The target is glutaredoxin 2 from Halorhodospira, or possibly one domain of it. Glutaredoxins are small proteins that carry out thiol-disulfide exchange. The site spans a cysteine-bearing loop and a neighbouring patch of hydrophobic and acidic side chains, and the binder is a helical minibinder of 94 residues.

Target sequence: MTRSVTLYGTSGCHLCEEARELIDRYAVYTALQVHEADVLEHFPDTPELQERIPFLESEQIGSRLFWPFDTADLHQWLQGGMST

Starting binder: MSEKEKFKLLIEKLDKEEEELVNLLKDEKKKESLKEYFKNAKKMVKRLKKKGRTAEMAIRGVIILAKNNGGRIPEIREEALKRLERIKEEIKSQ

Predicted structure:
Amino acid sequence: MTRSVTLYGTSGCHLCEEARELIDRYAVYTALQVHEADVLEHFPDTPELQERIPFLESEQIGSRLFWPFDTADLHQWLQGGMST
Amino acid sequence: MSEKEKFKLLIEKLDKEEEELVNLLKDEKKKESLKEYFKNAKKMVKRLKKKGRTAEMAIRGVIILAKNNGGRIPEIREEALKRLERIKEEIKSQ
């Protein structure tokens, strides 16, 4: 089953690039569809969320995973296990 | 001050800070990296202006970008953030 997640960040964000590289490494071995979105465009009135980029969101899991995270954190979150 | 005037002030202050901070560095590669940050920051400001957002939102985005790119030039990171926070307070006081 292919999971679909959205990585929220913004253009020019170095930590967002690091998060994407980690997610891509995980996705080599796991069917994962990754969409990117700009937090300033999608959450213009929520500065607390903007300050916590990069983060993942999935409607299927119903929670967010905030950077920093490693592949174990990502794996556990994709199983519906945790949000930080 | 009108929102258009606040955006003009923001760009002017970012240009000033870029010049001053770049001149604190000796390493040409670090200078280029800092210039790239300011290039991206100004692109963000212009994009937010085009979308009708406030200058205050724009400087918050600039600071977020600096925090998320911090550590690439550690010797000026805290000074740069202090200067950007000062710009934010100046924009808010208008």
């Amino acid at each position: 089953m292919t999971r679909s997640v959205t990585l929220y960040g913004t253009s020019g964000c170095h930590l967002c690039e690091e998060a994407r590289e980690l997610i891509d490494r995980y996705a080599v071995y796991t069917a994962l569809q990754v969409h990117e979105a700009d937090v300033l465009e999608h959450f213009p009135d929520t500065p607390e969320l903007q300050e916590r980029i990069p983060f993942l969101e999935s409607e299927q899991i119903g929670s967010r995973l905030f950077w920093p995270f490693d592949t174990a954190d990502l794996h556990q979150w994709l199983q519906g296990g945790m949000s930080t | 001050m009108s929102e258009k005037e606040k955006f003009k002030l923001l760009i002017e202050k970012l240009d000033k800070e870029e010049e001053e901070l770049v001149n604190l560095l000796k390493d040409e590669k670090k200078k280029e990296s800092l210039k790239e940050y300011f290039k991206n920051a100004k692109k963000m400001v212009k994009r937010l202006k085009k979308k009708g957002r406030t200058a205050e939102m724009a400087i918050r985005g600039v600071i977020i970008l600096a925090k998320n790119n911090g550590g690439r030039i550690p010797e000026i990171r805290e000074e740069a953030l202090k200067r950007l926070e000062r710009i934010k307070e100046e924009i808010k006081s208008q």

All structures and binding outcomes here are predictions from modelled interfaces, not measurements.

At the start, the binder's second helix sets Asn40 against target Gly12, Met44 against target Thr10 and Leu40, and Arg47 and Lys51 beside the target's acidic Asp38 and Glu41. From the next loop, Arg53 reaches target Pro44. The third helix lays Met57 on target Leu40 and Pro44, and Ile64 on target Gln50 and Ile53, while Leu65, Asn68, Asn69 and Arg72 follow the target's Gly12 to His14 stretch.

Every substitution is made in the binder. Each design is built on and compared with the parent, the best design so far.

## Design 1

Are Ile64 to Met and Arg72 to Leu favourable or unfavourable for binding? The prediction is unfavourable, so the parent stays. In the third helix, Ile64 rests on target Gln50 and Ile53, and Arg72 hydrogen-bonds to target His14. Methionine is more flexible than isoleucine, and leucine's side chain cannot hydrogen-bond. Either could matter, but the variant has no reliable placement from which to read new contacts.

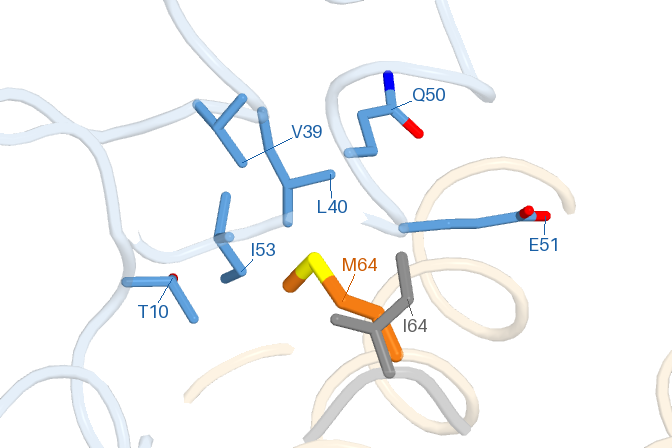
Ile64 to Met near target Leu40, Gln50 and Ile53, with the old side chain gray, the new one orange and target residues blue. Only one of the repeated predictions is pictured each time, with dashes for its possible hydrogen bonds; only those that persist from model to model count as bonds in the text.

## Design 2

What is the net effect of Met44 to Glu, Met57 to Ile and Leu65 to Gln? A predicted net loss in binding. The methionines flank target Leu40 from separate helices, and Leu65 covers target Gly12 and Cys13. The new binding arrangement is uncertain, but putting charged or polar groups on these largely nonpolar contacts probably costs water interactions with little in return.

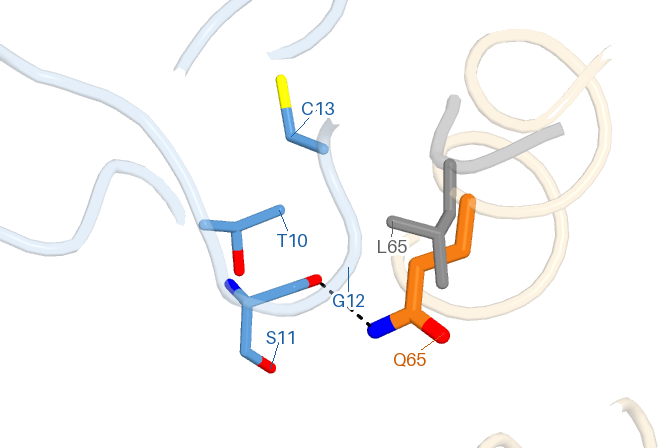
Leu65 to Gln beside target Thr10, Ser11, Gly12 and Cys13.

## Design 3

Are Leu48 to Ala, Arg53 to Ala and Gly61 to Arg neutral for binding? No, they are predicted to be detrimental. Leu48 and Gly61 only graze target Leu40, while Arg53 leans on target Pro44. The alanines remove packing surface, and arginine may be too bulky for glycine's place in the third helix. No dependable model of the complex emerges to confirm this.

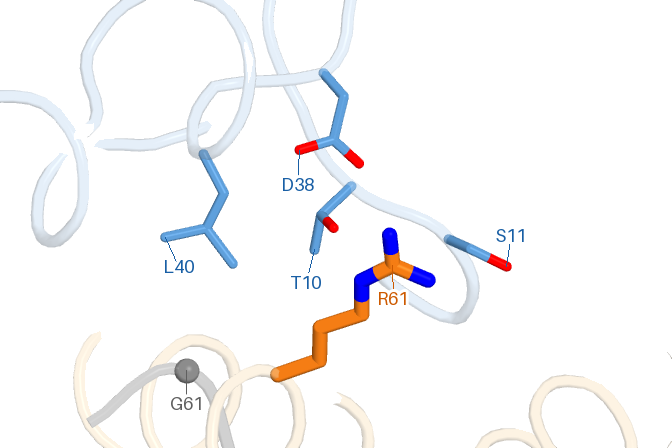
Gly61 to Arg near target Thr10, Asp38 and Leu40.

## Design 4

Do Met57 to Phe, Leu65 to Phe and Arg72 to Gly give better affinity than the parent has? No, predicted affinity is poorer. Rings replace the side chains facing target Leu40 and Pro44 and target Gly12 and Cys13, while glycine removes the arm that reaches target His14 and tends to loosen a helix. The docking is unresolved, and no single substitution can be blamed.

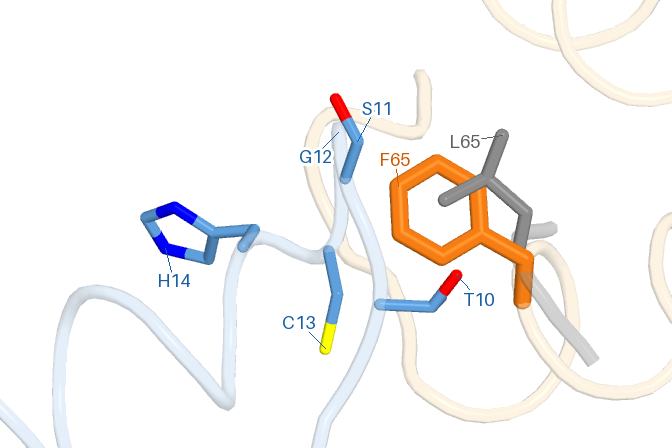
Leu65 to Phe near target Gly12, Cys13 and His14, with the variant overlaid on the earlier pose.

## Design 5

What do Arg47 to Tyr and Met57 to Glu do to the interaction? They are predicted to loosen it, and the variant finds no convincing position. Arg47 forms salt bridges with target Asp38 and Glu41, which neutral tyrosine cannot reproduce. Glutamate brings a charge to the spot facing target Leu40 and Pro44. Both look like chemical mismatches.

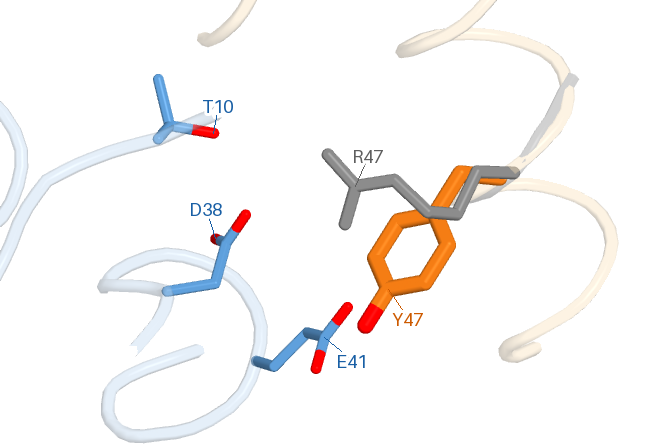
Arg47 to Tyr near target Thr10, Asp38 and Glu41, superimposed on the earlier pose.

## Design 6

Are Met57 to Glu, Leu65 to Thr and Arg72 to Ala favourable or unfavourable? Unfavourable, as computed. All lie along the third helix, where the parent meets target Leu40 and Pro44, Gly12 and Cys13, and His14 respectively. With no trustworthy bound structure, the likely reading is that glutamate suits a hydrophobic patch poorly, while threonine and alanine are too short to preserve the packing.

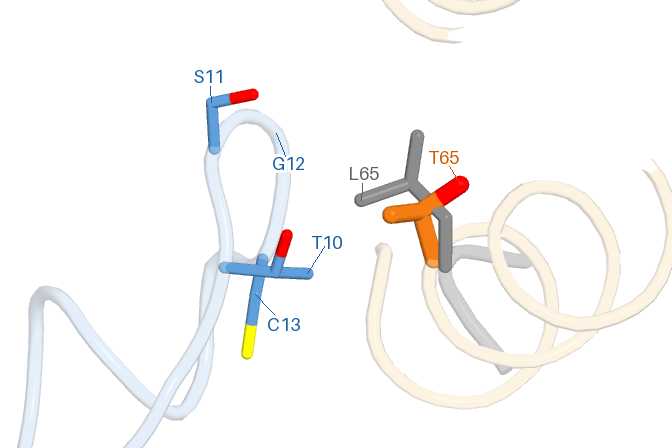
Leu65 to Thr alongside target Ser11, Gly12 and Cys13.

## Design 7

What is the net effect of Met57 to Phe and Arg77 to Glu? A large predicted gain in binding, making this design the new parent. Phe57 covers target Leu40 and Pro44 as methionine did, and its broad, rigid ring plausibly fits them better. Position 77, in the fourth helix, has no lasting target contact either way, though its charge reversal may contribute.

Binder Asn68 also gains a backbone-to-backbone hydrogen bond with target His14, while Asn69 loses its hold on target Gly12 and His14. Since Phe57 also appears in design 4, the loss there probably reflects its companions.

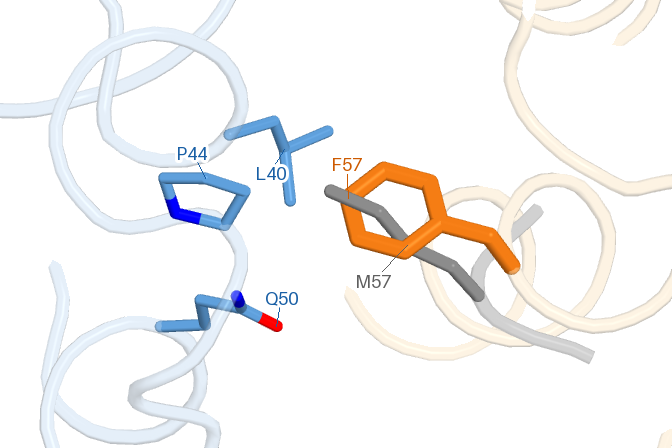
Met57 to Phe beside target Leu40, Pro44 and Gln50.

## Design 8

Are Ser2 to Asn, Lys29 to Glu and Gly71 to Val neutral for binding? No, the prediction is detrimental. None of these positions steadily touches the target, before or after. Elsewhere, binder Arg60 loses a hydrogen bond to target Gln50, Asn68 shifts from target Cys13 and His14 to Ile53, and Asn69 settles against target His14 and Leu15. Branched valine may disturb the third helix, but the contacts offer no clear explanation.

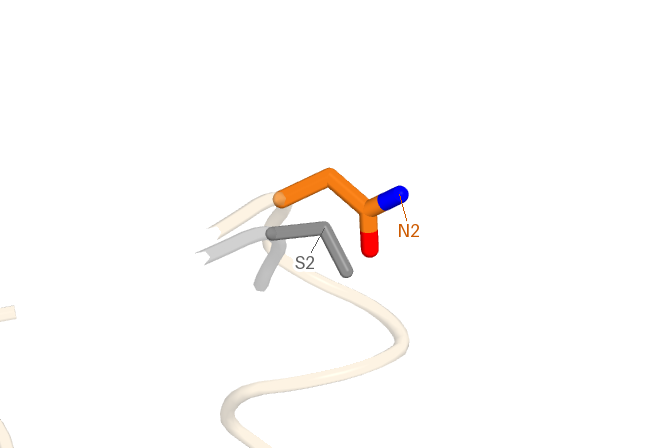
Ser2 to Asn, with no target residue near enough to draw.

## Design 9

Do Arg47 to Ile, Lys51 to Gln and Asn69 to Tyr improve affinity? No, predicted affinity is far poorer, with no credible docking. In the parent, Arg47 pairs with target Asp38 and Glu41, and Lys51 with Glu41. Removing both positive charges probably leaves that acidic patch without partners. Tyrosine also adds bulk where Asn69 only brushes target His14.

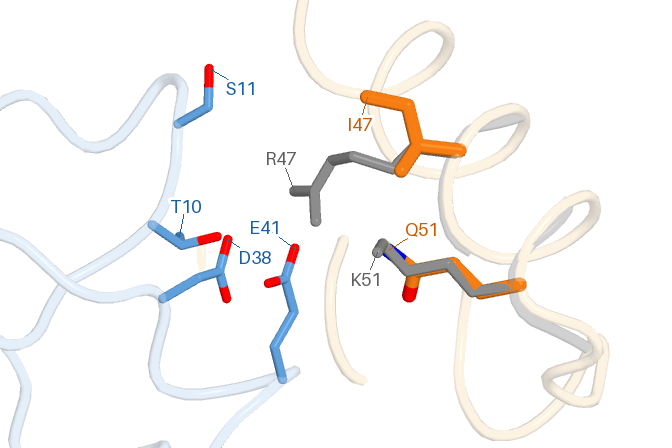
Arg47 to Ile and Lys51 to Gln near target Asp38 and Glu41, laid over the earlier pose.

## Design 10

What do Arg47 to Leu and Lys51 to Asn do to the interaction? They loosen it greatly in the prediction, again leaving the placement uncertain. Neither new side chain can form a salt bridge with target Asp38 or Glu41. Asn69 is untouched this time, which strengthens the case for positive charge on the second helix, without separating position 47 from 51.

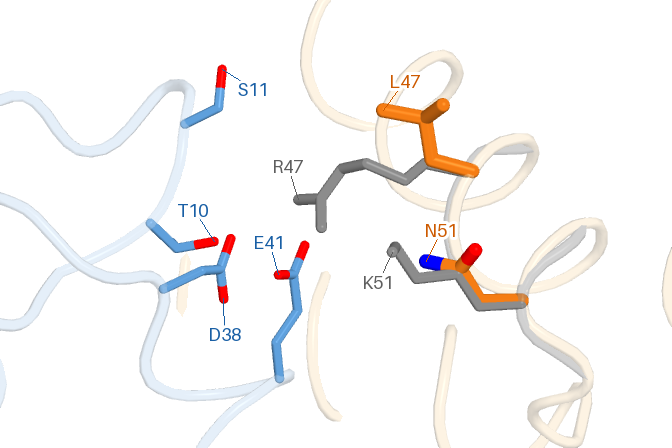
Arg47 to Leu and Lys51 to Asn near target Asp38 and Glu41, shown on the earlier pose.

## Design 11

Are Phe57 to Val, Ile64 to Leu and Arg72 to Glu favourable or unfavourable? Strongly unfavourable, by prediction. Val57 still touches target Leu40 and Pro44, and Leu64 still meets target Gln50 and Ile53. Glu72 hydrogen-bonds to target His14, where arginine only packs in this parent.

Binder Arg47, Leu48 and Arg53 gain contacts, but Lys51 loses its salt bridge, and Arg60 and Asn68 lose hydrogen bonds. Keeping a contact need not mean keeping the fit, as valine probably covers much less than the ring does.

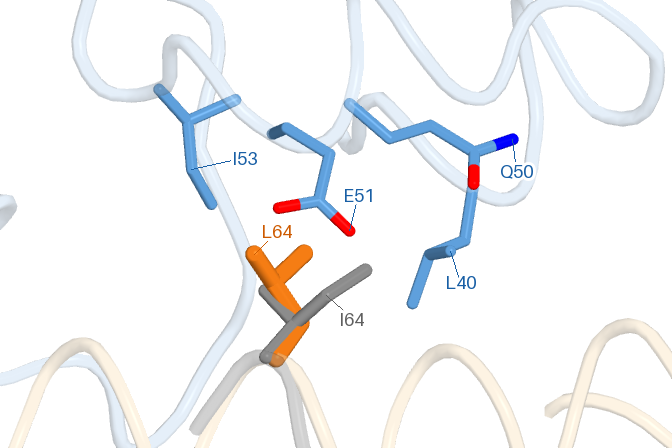
Ile64 to Leu among target Leu40, Gln50, Glu51 and Ile53.

## Design 12

What is the net effect of Arg60 to Lys, Leu65 to Ala and Gly70 to Leu? A large predicted loss in binding. In the parent's third helix, Arg60 hydrogen-bonds to target Gln50, Leu65 covers target Gly12 and Cys13, and Gly70 skims target Leu15. The variant cannot be placed reliably. One plausible cause is that alanine leaves a gap over the cysteine loop.

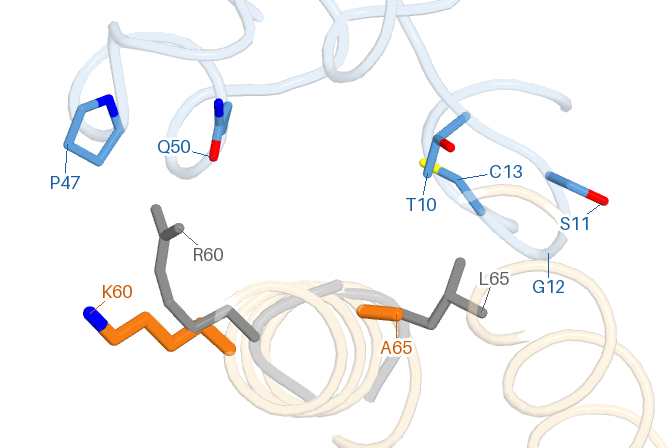
Leu65 to Ala and Arg60 to Lys, with target Gly12, Cys13, Pro47 and Gln50.

## Design 13

Are Glu36 to Ser, Arg60 to Lys and Ile64 to Val neutral for binding? No, they are predicted to be highly detrimental. Position 36 stays clear of the target, and Lys60 drops arginine's hydrogen bond to target Gln50. Val64 retains contact with target Gln50 and Ile53, and binder Asn68 now touches Ile53 too. Valine, a carbon smaller, may fill this space less well, though these modest shifts hardly explain so large a drop.

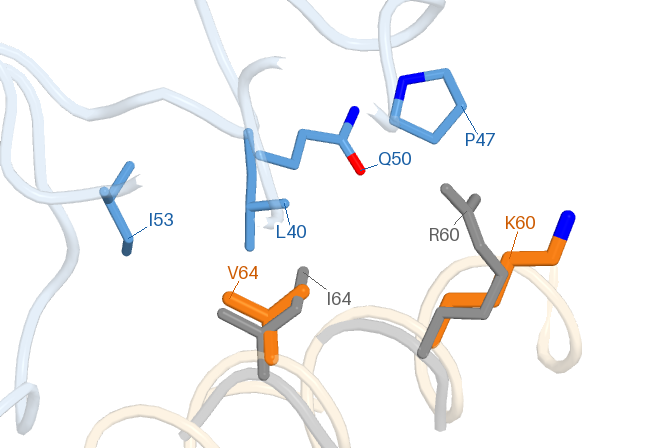
Ile64 to Val and Arg60 to Lys near target Pro47, Gln50 and Ile53.

## Design 14

Do Leu65 to Tyr and Arg72 to Asn give better affinity than the parent has? No, computed affinity is much poorer, and the bound arrangement is unclear. Leu65 lies on target Gly12 and Cys13, close to the backbone, where a tyrosine ring may not fit. Asparagine probably lacks the reach that lets Arg72 rest against target His14.

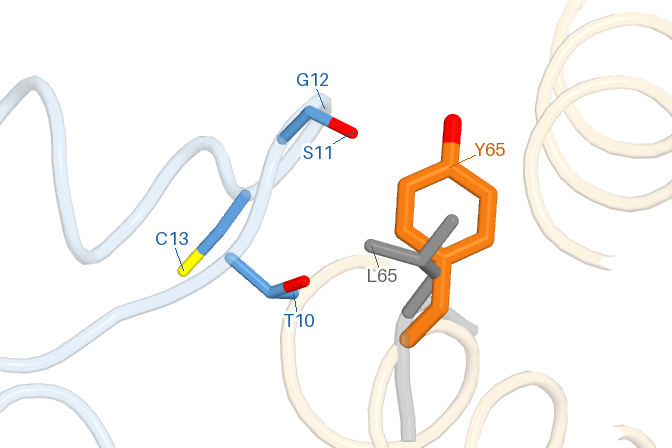
Leu65 to Tyr next to target Thr10, Ser11, Gly12 and Cys13.

## Design 15

What do Asn40 to Leu, Arg53 to Glu and Arg72 to Glu do to the interaction? They are predicted to loosen it sharply. The original residues touch target Gly12, Pro44 and His14 respectively, and the new contacts cannot be established. Leucine removes a polar group, while the glutamates shorten both arginine arms and add negative charge, which the nearby target acids may repel.

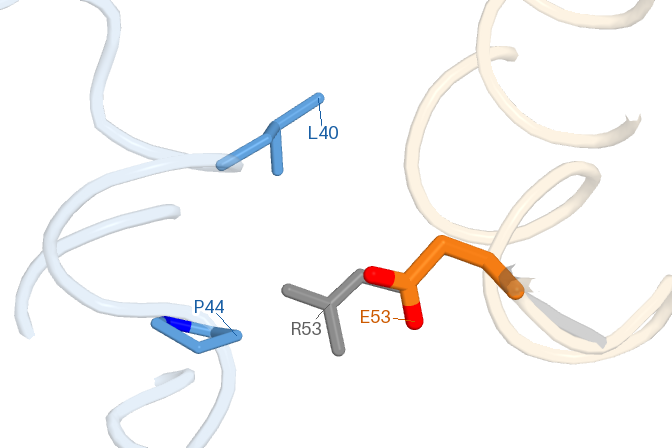
Arg53 to Glu near target Leu40 and Pro44, overlaid on the earlier pose.

## Design 16

Are Lys29 to Glu, Gly70 to Leu and Glu89 to Lys favourable or unfavourable? The prediction is favourable, and this design becomes the parent. None of the new side chains holds a steady target contact, and Gly70's faint touch on target Leu15 goes.

Binder Asn69 regains its hydrogen bonds to the backbone of target Gly12 and His14, and packs on His14. Meanwhile Arg47 releases target Glu41, Arg60 releases target Gln50, and Asn68 loses its backbone bond, so those links appear dispensable. Leucine may steady the third helix, but the cause is not isolated, and both Glu29 and Leu70 also occur in earlier designs that lose ground.

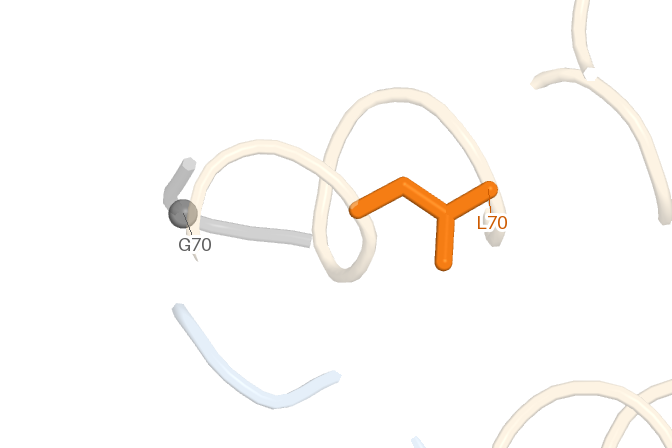
Gly70 to Leu, with the old binder laid onto the new pose and no target residue within drawing range.

## Design 17

What is the net effect of Phe57 to His and Leu65 to Phe? A large predicted loss in binding, with no settled docking. Histidine offers target Leu40 and Pro44 a smaller, more polar ring than phenylalanine does. At position 65, an aromatic ring may again crowd target Gly12 and Cys13.

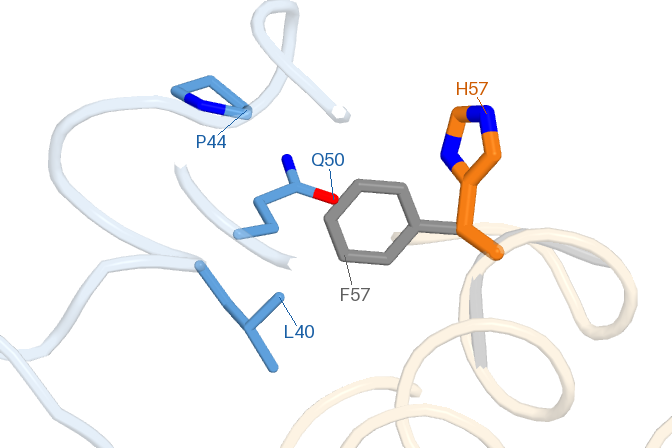
Phe57 to His near target Leu40, Pro44 and Gln50, superimposed on the earlier pose.

## Design 18

Are Arg47 to Glu, Phe57 to Tyr and Ile64 to Leu neutral for binding? No, they are strongly detrimental in the prediction. Arg47 hydrogen-bonds to target Thr10 and pairs with target Asp38, whereas Glu47 keeps no steady contact, probably through charge repulsion. Tyr57 stays on target Pro44 but trades packing on target Leu40 for hydrogen bonds to its backbone and to target Gln50. Leu64 keeps isoleucine's partners. The added hydrogen bonds apparently do not offset the losses.

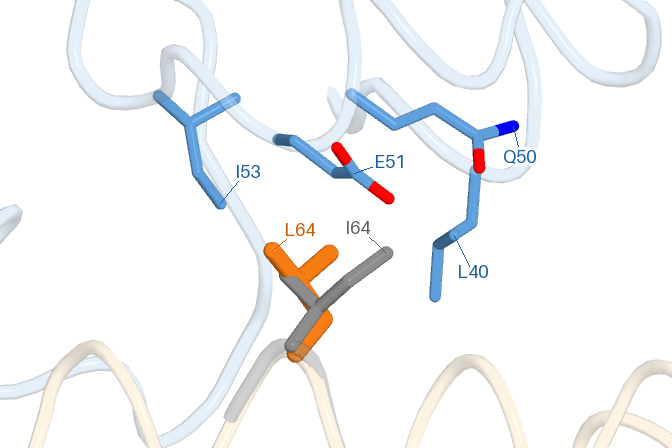
Ile64 to Leu near target Leu40, Gln50 and Ile53.

## What the target wants

The best overall is design 16, which carries Met57 to Phe, Arg77 to Glu, Lys29 to Glu, Gly70 to Leu and Glu89 to Lys. Its interface is modelled with confidence, and its predicted binding is far better than the starting binder's.

Final binder: MSEKEKFKLLIEKLDKEEEELVNLLKDEEKKESLKEYFKNAKKMVKRLKKKGRTAEFAIRGVIILAKNNLGRIPEIEEEALKRLERIKKEIKSQ

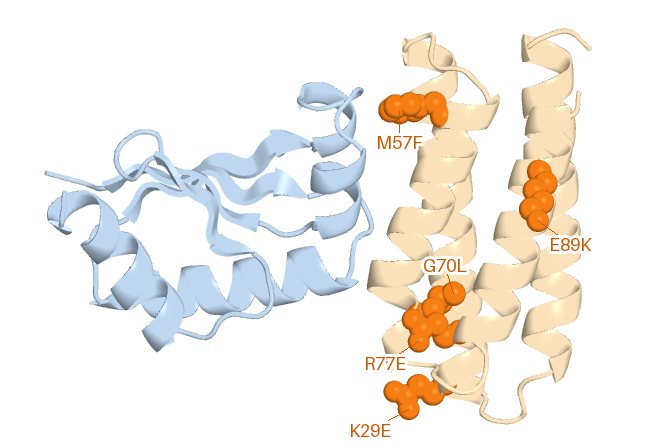
The whole final complex, with the target pale blue, the binder pale orange and side chains that differ from the start as orange spheres.

Because substitutions always come in groups, these preferences are inferences. The predictions favour a hydrophobic centre, with binder Phe57 on target Leu40 and Pro44, Met44 on target Thr10 and Leu40, and Ile64 on target Gln50 and Ile53. They favour long, positive side chains at binder positions 47 and 51, facing target Asp38 and Glu41, with Arg53 resting on target Pro44.

Along the target's Gly12 to Leu15 stretch, they favour the mid-sized, nonpolar binder Leu65, the small amides Asn40, Asn68 and Asn69, and Arg72 reaching target His14. They weigh against removing or reversing the positive charges at 47 and 51, making 57 smaller or more polar, reshaping 64, and placing aromatic, small or polar side chains at 65.